# An antibody Fv against a DUF4267 protein, mutation by mutation

The target, a DUF4267 domain-containing protein from Cutaneotrichosporon: MSLPAMPWRPACIAVGLFYSMGVIGIVQPHTATHIFGDLRATKEESTFYTVVGARNLSLAATVLAFVYTGQQRALGTMMMCYTLMGVVDIGFLLTRPGYSPSKMAIHVVKGAVFPILGGKLLEWY

The starting antibody Fv, with heavy and light variable domains: VH: DVQLQESGPSLVKPSQTLSLTCSVTGDSLALFFGSWIRKFPGNRLEYMGEVNLIGLTYYNPSLKSRISITRDTSKNQYYLDLNSVTTEDTATYYCANNDFDYWGQGTLVTVSA VL: DIVLTQSPATLSVTPGNSVSLSCRASQSVYDNLHWYQQKSHESPRLLIKFATELESGIPSRFSGSGSGTDFTLSINSVETEDFGMYFCQQMLGESVTFGGGTKLEIK

Co-folded model of the target and the binder:
């Protein structure tokens, strides 16, 4: 079975695989706080990362499904909408004790991927 | 690299306010957040509080009624004010970044009449 | 309140020997336990973060282990420059506390 051609398909697959790491939030929510950059998360706050992990897995599944079915414009629209998640994630970390510049830099890069890749998929440039 | 330096008076009278300044040079990202720690005679360290990148503060509950930490991003400085000091506040005061991997030299503040 | 209890209070060692310093938390801090060295007339220096992560620029003879409530800082083959105070620290939420310290001194 061959997949339909899609611009930037390896990048889209990489996004899907990256967010598949949401399984860590479900299985080891404390580890997920460290990966996210919420470095002083309490036990109570860490359990919330199970919910974060589920949402990341849902995002991953959706991205990979659109890649598999060749739904380029749907994927581009989704990525543009998910730019909001990138912005909110950055804003959340700014409110947390234990700010880490390296973890923040990772979130900035992640957040930029959505509008850049989304615009490419929507053929804005 | 980031460098931090404490400045302020070395002698404060009881009941007055202890005011210290942390001056930050180097990487601009470190200039927006930092913490204050003090070391008592007898080598006991106490975290006092911090201010983050957007100006939110977090204080040690034992000090919350009399501590204030503020910042001035235009001067690359953040400040400690500790009200109503007693001789028990005699300590060496340090500023540090929020990761605690950069520390100032420390300044000894003595509270005595 | 999370109390960190360090032991022993003083540890005498001959350079070249190895030592272990203990830190016990009154409740679980997961891996959020950090180790600092403070020599006379100097500021604290971060050695180990998150129980086991060696800070950049710290010699590999330093290592950390433990999780939850019991933590250990190990120094392989102590050098003369290693003598001084060692503190553990936890940073859960808005709670930041330090242990009482262990003095490492020449035997």
């Amino acid at each position: 079975m061959s997949l339909p051609a899609m611009p930037w398909r390896p990048a889209c697959i990489a996004v899907g695989l990256f967010y598949s790491m949401g399984v860590i939030g479900i299985v080891q929510p404390h580890t997920a706080t460290h990966i996210f950059g919420d470095l002083r998360a309490t036990k109570e706050e860490s359990t919330f990362y199970t919910v974060v992990g589920a949402r990341n897995l849902s995002l991953a599944a959706t991205v990979l499904a659109f890649v598999y079915t060749g739904q380029q414009r749907a994927l581009g629209t989704m990525m543009m909408c998910y730019t909001l998640m990138g912005v909110v994630d950055i804003g959340f970390l700014l409110t947390r004790p234990g700010y880490s510049p390296s973890k923040m830099a990772i979130h900035v890069v992640k957040g930029a991927v959505f509008p850049i890749l989304g615009g490419k998929l929507l053929e804005w440039y | 690299d980031v460098q931090l330096q404490e400045s302020g008076p070395s002698l404060v009278k009881p009941s007055q306010t202890l005011s210290l300044t942390c001056s930050v040079t180097g990487d601009s990202l470190a200039l927006f957040f930092g913490s204050w720690i003090r070391k008592f005679p007898g080598n006991r360290l106490e975290y006092m509080g911090e201010v983050n990148l957007i100006g939110l503060t977090y204080y040690n509950p034992s000090l919350k009624s009399r501590i204030s930490i503020t910042r001035d991003t235009s001067k690359n400085q953040y400040y400690l004010d500790l009200n109503s000091v007693t001789t028990e506040d005699t300590a060496t005061y340090y500023c540090a970044n929020n990761d605690f991997d950069y520390w100032g030299q420390g300044t000894l503040v003595t509270v005595s009449a | 309140d999370i109390v960190l209890t360090q032991s022993p209070a003083t540890l005498s060692v001959t350079p070249g020997n190895s030592v272990s310093l203990s830190c016990r938390a009154s409740q679980s801090v997961y891996d959020n336990l950090h180790w600092y060295q403070q020599k006379s007339h100097e500021s604290p220096r971060l050695l180990i973060k998150f129980a086991t992560e060696l800070e950049s620029g710290i010699p590999s003879r330093f290592s950390g282990s433990g999780s939850g409530t019991d933590f250990t800082l190990s120094i392989n083959s102590v050098e003369t420059e290693d003598f001084g105070m060692y503190f553990c620290q936890q940073m859960l939420g808005e709670s930041v506390t330090f242990g009482g310290g262990t003095k490492l001194e020449i035997k």

The site had two main parts, target residues H30 to K43 and L94 to A105, each mixing helix and loop. The light chain covered the first and the heavy chain the second, while both met R40. Binder residues carry the prefix H: (heavy) or L: (light), and unprefixed residues belong to the target. Numbering runs sequentially along each chain, not by an antibody scheme.

All structures and changes in binding described here were computed, and none was measured. Each trial mutated the current lead, the best design so far, and was compared with it.

## Trial 1: H:F33L and L:N32G

Predicted binding with H:F33L and L:N32G worsened sharply. H:F33 had packed against Y99, and L:N32 had hydrogen-bonded to the backbone of L39. Leucine offers no aromatic face and glycine no side chain, so both contacts may have suffered, but the variant could not be placed reliably on the target.

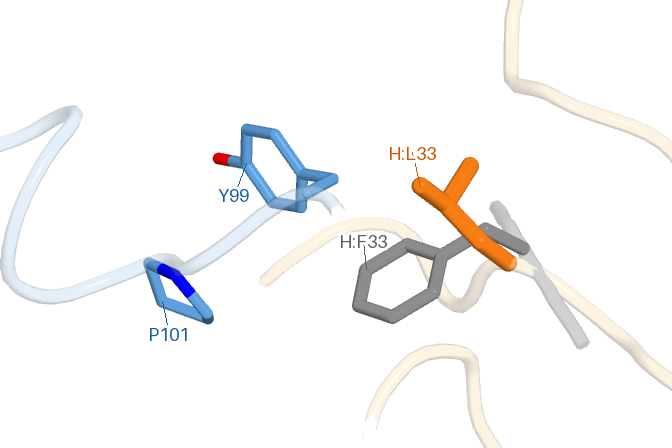
H:F33L near Y99 and P101, laid onto the earlier design's pose, with the old side chain gray, the new one orange and target residues blue. Each close-up shows one of several predicted models, with close polar atoms joined by dashes; the text counts only contacts that most of the models share.

## Trial 2: H:L29H, L:F50N and L:G93R

With H:L29H, L:F50N and L:G93R, the modelled interaction was badly undermined. H:L29 had made no steady contact, L:F50 had rested on H34 and L39, and L:G93 had shared a backbone-to-backbone hydrogen bond with R40. No trustworthy pose emerged. Plausibly, asparagine covered less of the hydrophobic patch, or the new arginine put bulk and like charge beside R40.

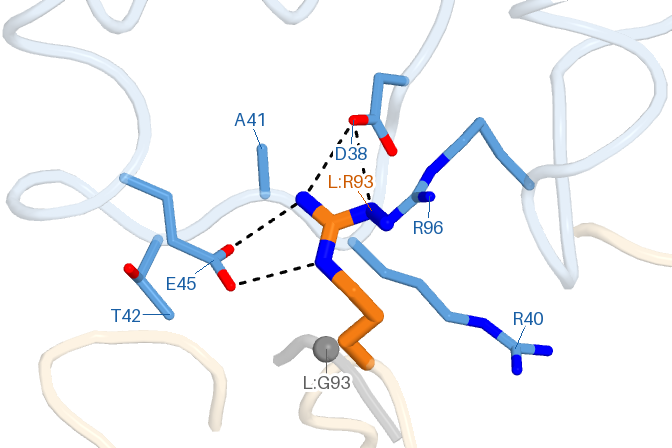
L:G93R with target residues D38, R40, T42 and E45.

## Trial 3: H:I54G, H:N98D and L:V96I

The computed verdict on H:I54G, H:N98D and L:V96I was strongly detrimental. H:I54 had packed on T95, H:N98 had bonded to R40 through its backbone, and L:V96 had only grazed R40. Glycine removes a packing side chain, and an aspartate near an arginine does not guarantee a salt bridge. With the pose uncertain, no single mutation could be blamed.

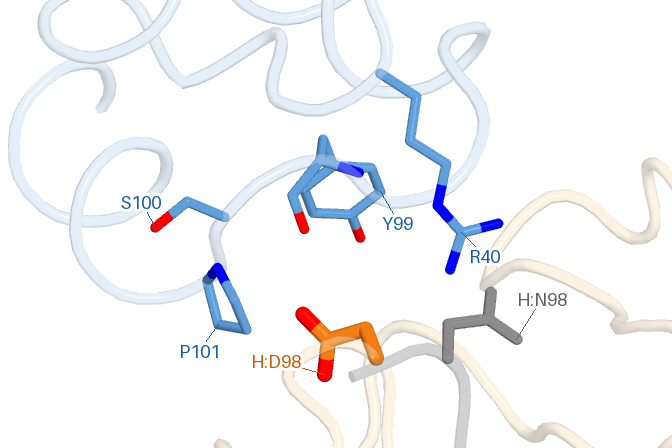
H:N98D with R40, Y99, S100 and P101.

## Trial 4: H:F33Y and L:M91L

H:F33Y and L:M91L left the binder about as potent as the current lead in the prediction. The tyrosine kept the packing on Y99 and added a hydrogen bond to its backbone, while leucine packed on R40 as methionine had. A new hydrogen bond may merely repay the cost of shedding water. Neither mutation was carried forward.

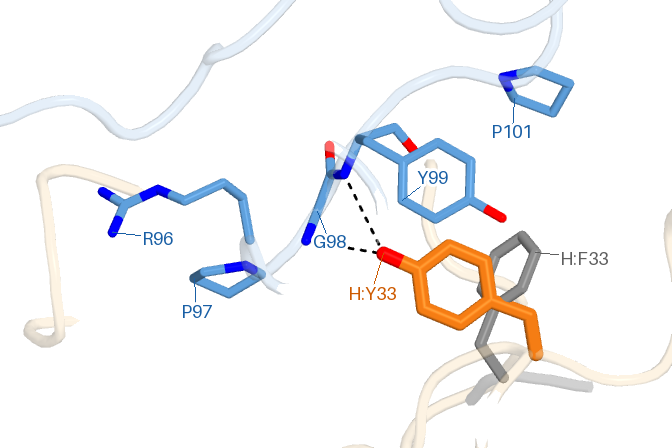
H:F33Y with G98, Y99 and P101.

## Trial 5: H:N52R, H:L53F, H:N98D and L:F50Y

For H:N52R, H:L53F, H:N98D and L:F50Y, predicted affinity fell steeply. H:N52 had hydrogen-bonded to the backbone of L94, and H:L53 had packed on that same residue. A long arginine may not reproduce a short amide's geometry. However, the R40 partner H:N98 and the H34 and L39 partner L:F50 changed too, and no dependable pose was available to separate the effects.

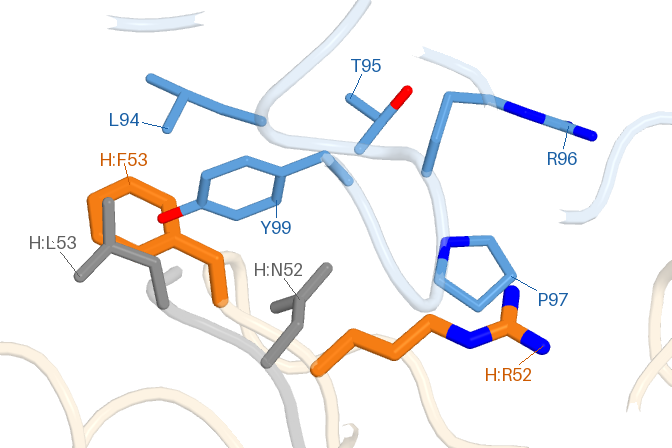
H:N52R and H:L53F with L94, T95 and Y99.

## Trial 6: H:N52G, H:D99F and L:F50L

The variant with H:N52G, H:D99F and L:F50L was expected to bind far more weakly than the current lead. Its placement was unresolved. Glycine could not supply the amide that had bonded to L94, and leucine offered H34 and L39 no ring. H:D99 had only brushed the stretch from G98 to P101, where phenylalanine may have been too bulky.

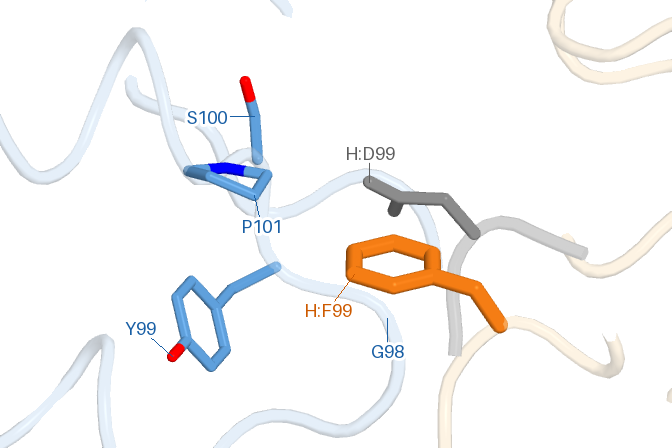
H:D99F beside the target stretch from G98 to P101.

## Trial 7: H:L53F and H:D99N

Predicted binding with H:L53F and H:D99N held roughly steady. Phenylalanine took over the packing on L94, and asparagine turned a glancing contact into a hydrogen bond with the backbone of Y99. This suggested that H:L53F was tolerable and that the loss in trial 5 probably arose elsewhere. The current lead stayed unchanged.

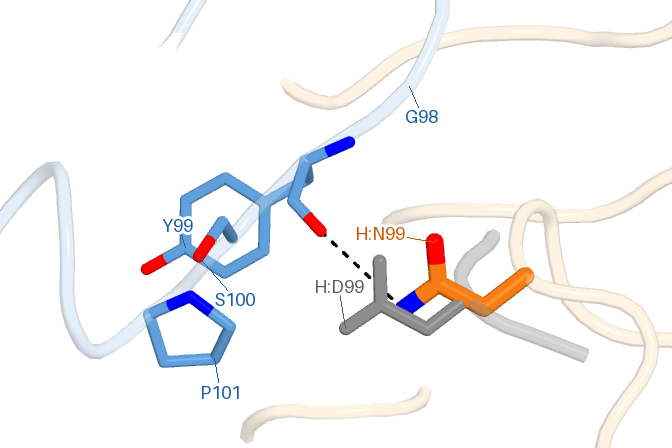
H:D99N with G98, Y99, S100 and P101.

## Trial 8: H:F100L, L:N32L, L:F50Y and L:L92M

H:F100L, L:N32L, L:F50Y and L:L92M severely weakened the modelled interaction. H:F100 had lightly touched R40, as L:L92 had touched R40, A41 and T42. The firmer contacts at stake were those of L:N32 and L:F50 around L39. A leucine side chain cannot hydrogen-bond, and tyrosine brings a hydroxyl to a partly nonpolar patch, but without a credible pose these remained conjectures.

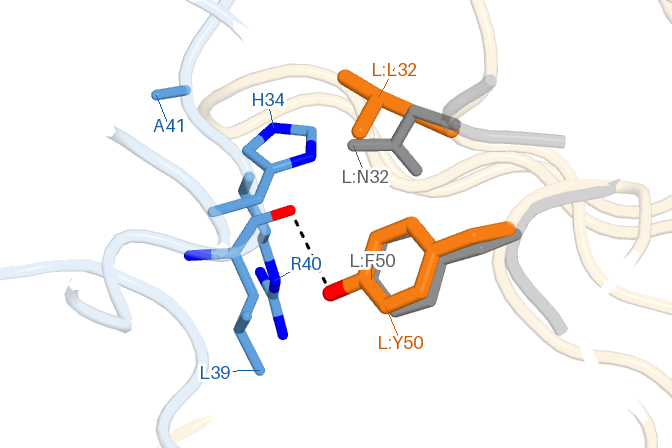
L:F50Y and L:N32L with H34, L39 and R40.

## Trial 9: H:D99E and L:Y30F

The pair H:D99E and L:Y30F was computed to be beneficial. Glutamate, one carbon longer than aspartate, packed on S100 where contact had been marginal. L:F30 lay against H30 and K43 as the tyrosine had, suggesting that the hydroxyl was dispensable. Extra reach or a less polar ring could explain the gain. Both mutations entered the current lead.

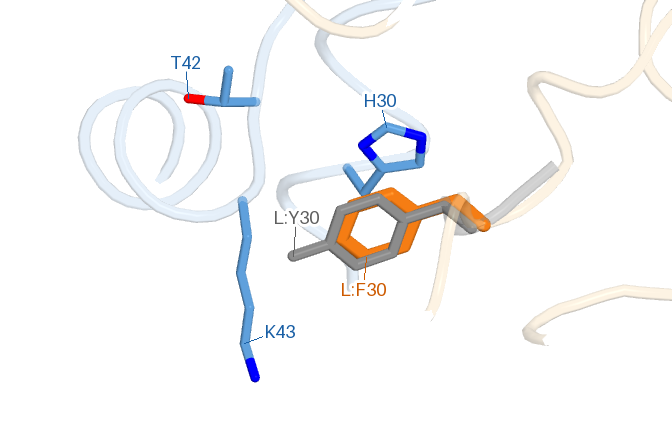
L:Y30F with H30, T42 and K43.

## Trial 10: H:F33Y, H:Y58H, H:N98T and L:F30L

H:F33Y, H:Y58H, H:N98T and L:F30L made the binder more potent in the prediction, and all were carried forward. H:Y33 packed on P101 as well as Y99. H:T98 kept the backbone bond to R40 and added a hydrogen bond to the backbone of Y99. H:H58 gave up the tyrosine's bond to the T95 backbone but packed on R96 as well as P97.

L:L30 still met H30 and K43, so a ring appeared unnecessary there. Elsewhere, L:L92 gained packing on T42 and H:L56 lost it on T95. A closer fit around Y99 may have helped, though no mutation was tested alone.

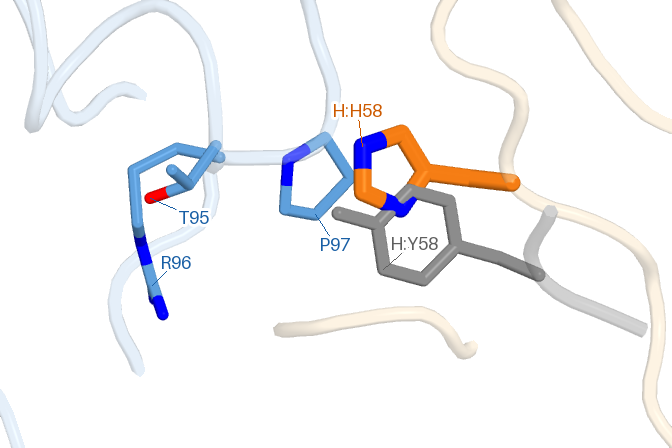
H:Y58H with T95, R96 and P97.

## Trial 11: H:Y33N, H:F100L and L:L30M

With H:Y33N, H:F100L and L:L30M, predicted affinity rose, and this variant became the current lead. H:N33 no longer packed on P101, but it both packed on and hydrogen-bonded to Y99. Flexible L:M30 reached T42 in addition to H30 and K43. H:L100 lost the phenylalanine's faint contact with R40.

Packing of H:L53 on Y99 and of H:H58 on R96 also disappeared, as did the bond from H:T98 to Y99. The contacts therefore explained the gain only in part.

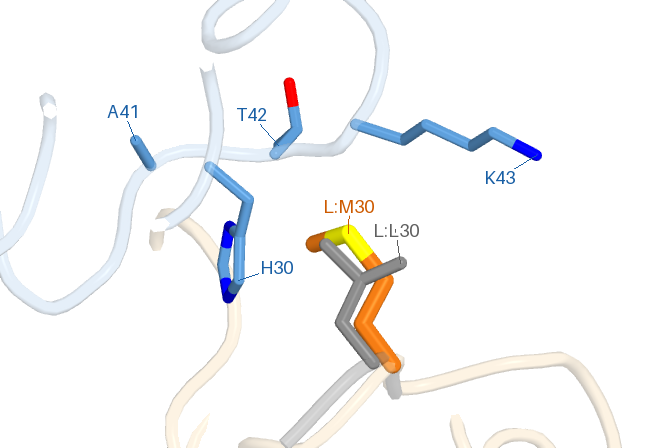
L:L30M with H30, T42 and K43.

## Trial 12: H:N33G, L:F50P and L:G93S

The variant with H:N33G, L:F50P and L:G93S was predicted to bind much more weakly than the current lead. Here the new contacts could be read. H:G33 had no steady hold on Y99, and L:P50 had none on H34 or L39, while L:S93 preserved the backbone bond to R40.

H:L53 and H:T98 regained their Y99 contacts, and H:E99 formed a salt bridge with R40. These additions apparently could not offset the two lost side chains.

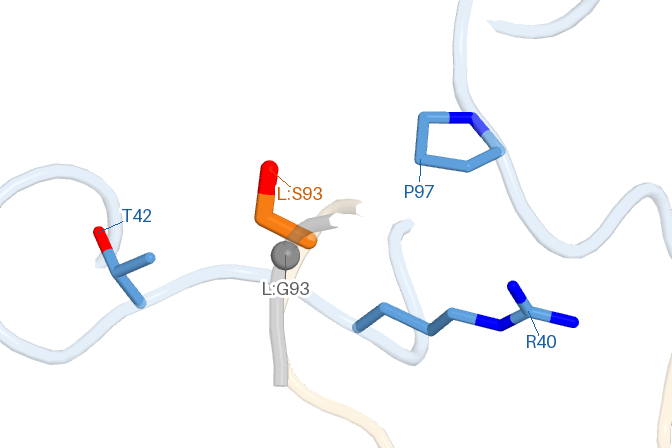
L:G93S with R40, T42 and P97.

## Trial 13: H:L56I and L:L92W

Predicted binding with H:L56I and L:L92W deteriorated greatly. In the current lead, H:L56 lay against T95 and L:L92 against T42. Tryptophan may have crowded the loop around T42, or isoleucine's branching may have fitted T95 poorly. The variant's pose was too uncertain to tell.

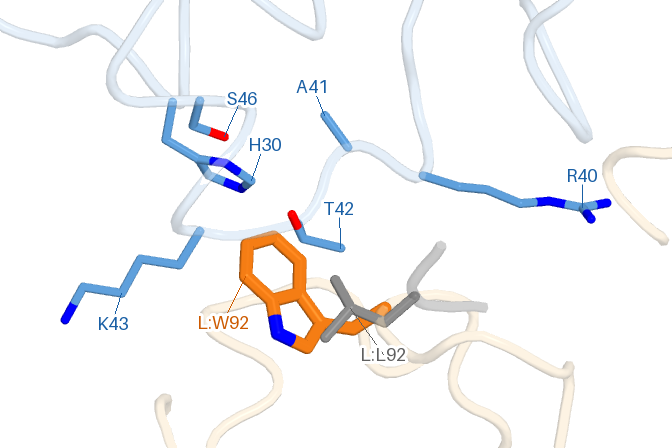
L:L92W near R40, A41, T42 and K43, laid onto the earlier design's pose.

## Trial 14: H:L31F, H:N52K and L:L92I

H:L31F, H:N52K and L:L92I heavily undermined the computed interaction, leaving no reliable pose. H:L31 had skimmed P101 and A105, L:L92 had packed on T42, and H:N52 had bonded to the L94 backbone while packing on Y99. Variants with arginine, glycine and now lysine at H:52 all fared badly, consistent with a preference for the compact amide, although other mutations always came along.

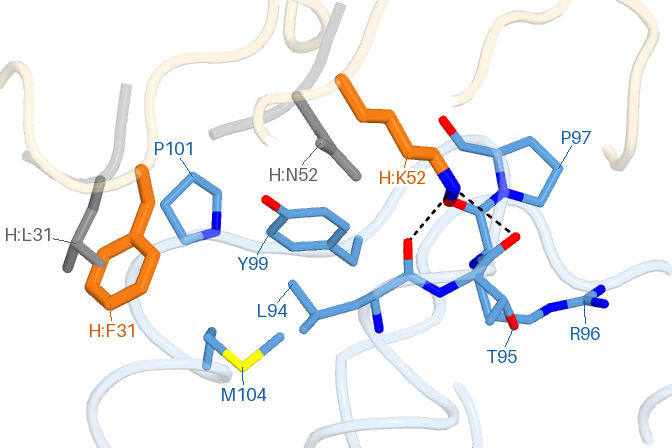
H:N52K and H:L31F with L94, Y99 and P101.

## Trial 15: H:N33V, H:T98Q, L:M30T and L:F50I

The combination of H:N33V, H:T98Q, L:M30T and L:F50I was computed to be highly detrimental. No convincing placement was found. Valine lacks the amide that had bonded to Y99, and glutamine adds length where H:T98 had met R40. Threonine may have been too short to span H30, T42 and K43, and isoleucine again removed the ring from H34 and L39.

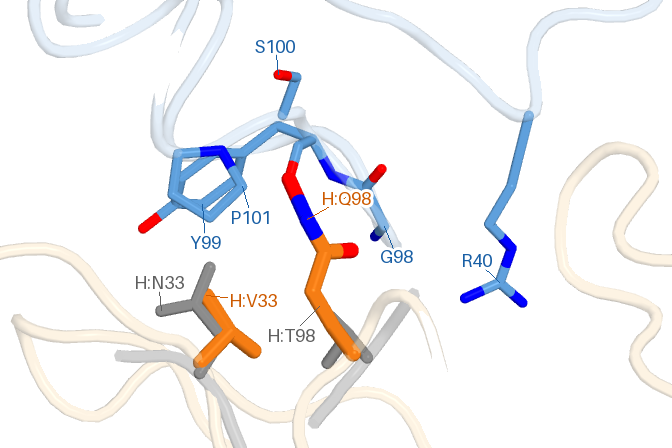
H:T98Q and H:N33V with R40, Y99 and P101.

## Trial 16: H:E50Y, H:H58Y and L:L92E

H:E50Y, H:H58Y and L:L92E rendered the binder far less potent in the prediction, with its pose in doubt. H:E50 had formed a salt bridge with R40 and a hydrogen bond to the G98 backbone, and losing its charge was a likely cause. Glutamate also replaced the leucine on T42. The tyrosine restored at H:58, beside P97, seemed less suspect because earlier leads had carried it.

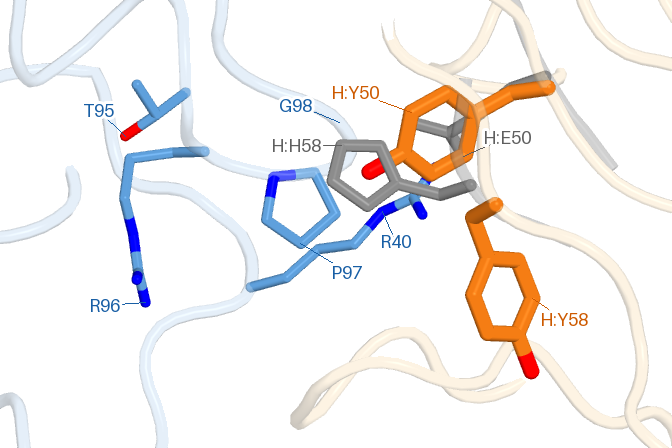
H:E50Y and H:H58Y near R40, P97 and G98, laid onto the earlier design's pose.

## The final design

The best design overall came from trial 11: VH: DVQLQESGPSLVKPSQTLSLTCSVTGDSLALFNGSWIRKFPGNRLEYMGEVNLIGLTHYNPSLKSRISITRDTSKNQYYLDLNSVTTEDTATYYCANTELDYWGQGTLVTVSA VL: DIVLTQSPATLSVTPGNSVSLSCRASQSVMDNLHWYQQKSHESPRLLIKFATELESGIPSRFSGSGSGTDFTLSINSVETEDFGMYFCQQMLGESVTFGGGTKLEIK

It differed from the start by H:F33N, H:Y58H, H:N98T, H:D99E, H:F100L and L:Y30M. It was predicted to bind far better than the starting Fv, with moderate confidence in the modelled interface.

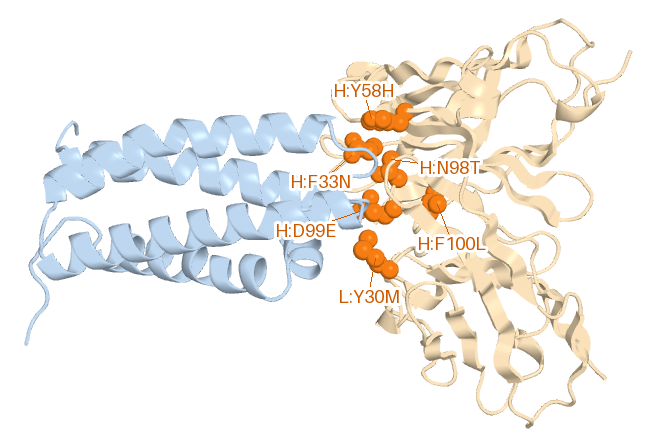
The final complex, with the target pale blue, the binder pale orange and side chains that differ from the start as orange spheres.

## What this target wants from a binder

The predictions favored keeping R40 surrounded, with the acidic H:E50 as its salt-bridge partner, backbone bonds from H:T98 and L:G93, and a hydrophobic side chain at L:91. Nearby, they favored phenylalanine at L:50 against H34 and L39, asparagine at L:32 for the L39 backbone, and leucine at L:92 against T42. L:30 suited a sizeable nonpolar side chain across H30 and K43, with methionine in the best design, where L:D31 also hydrogen-bonded to H30.

Across the site, they favored asparagine at H:52 for the L94 backbone and hydrophobic residues at H:53, H:54 and H:56 over L94 and T95. H:33 needed to engage Y99, through asparagine or an aromatic ring. Histidine at H:58 against P97 and glutamate at H:99, finally resting on P101, completed the preferred set.

The predictions argued against replacing H:E50, H:N52, L:N32, L:F50 or L:L92, and against glycine or aliphatic residues at H:33, aspartate at H:98 and arginine at L:93. Because every trial combined mutations, and most large losses came without a reliable pose, these cautions rested on combinations, several seen only once, rather than on isolated effects.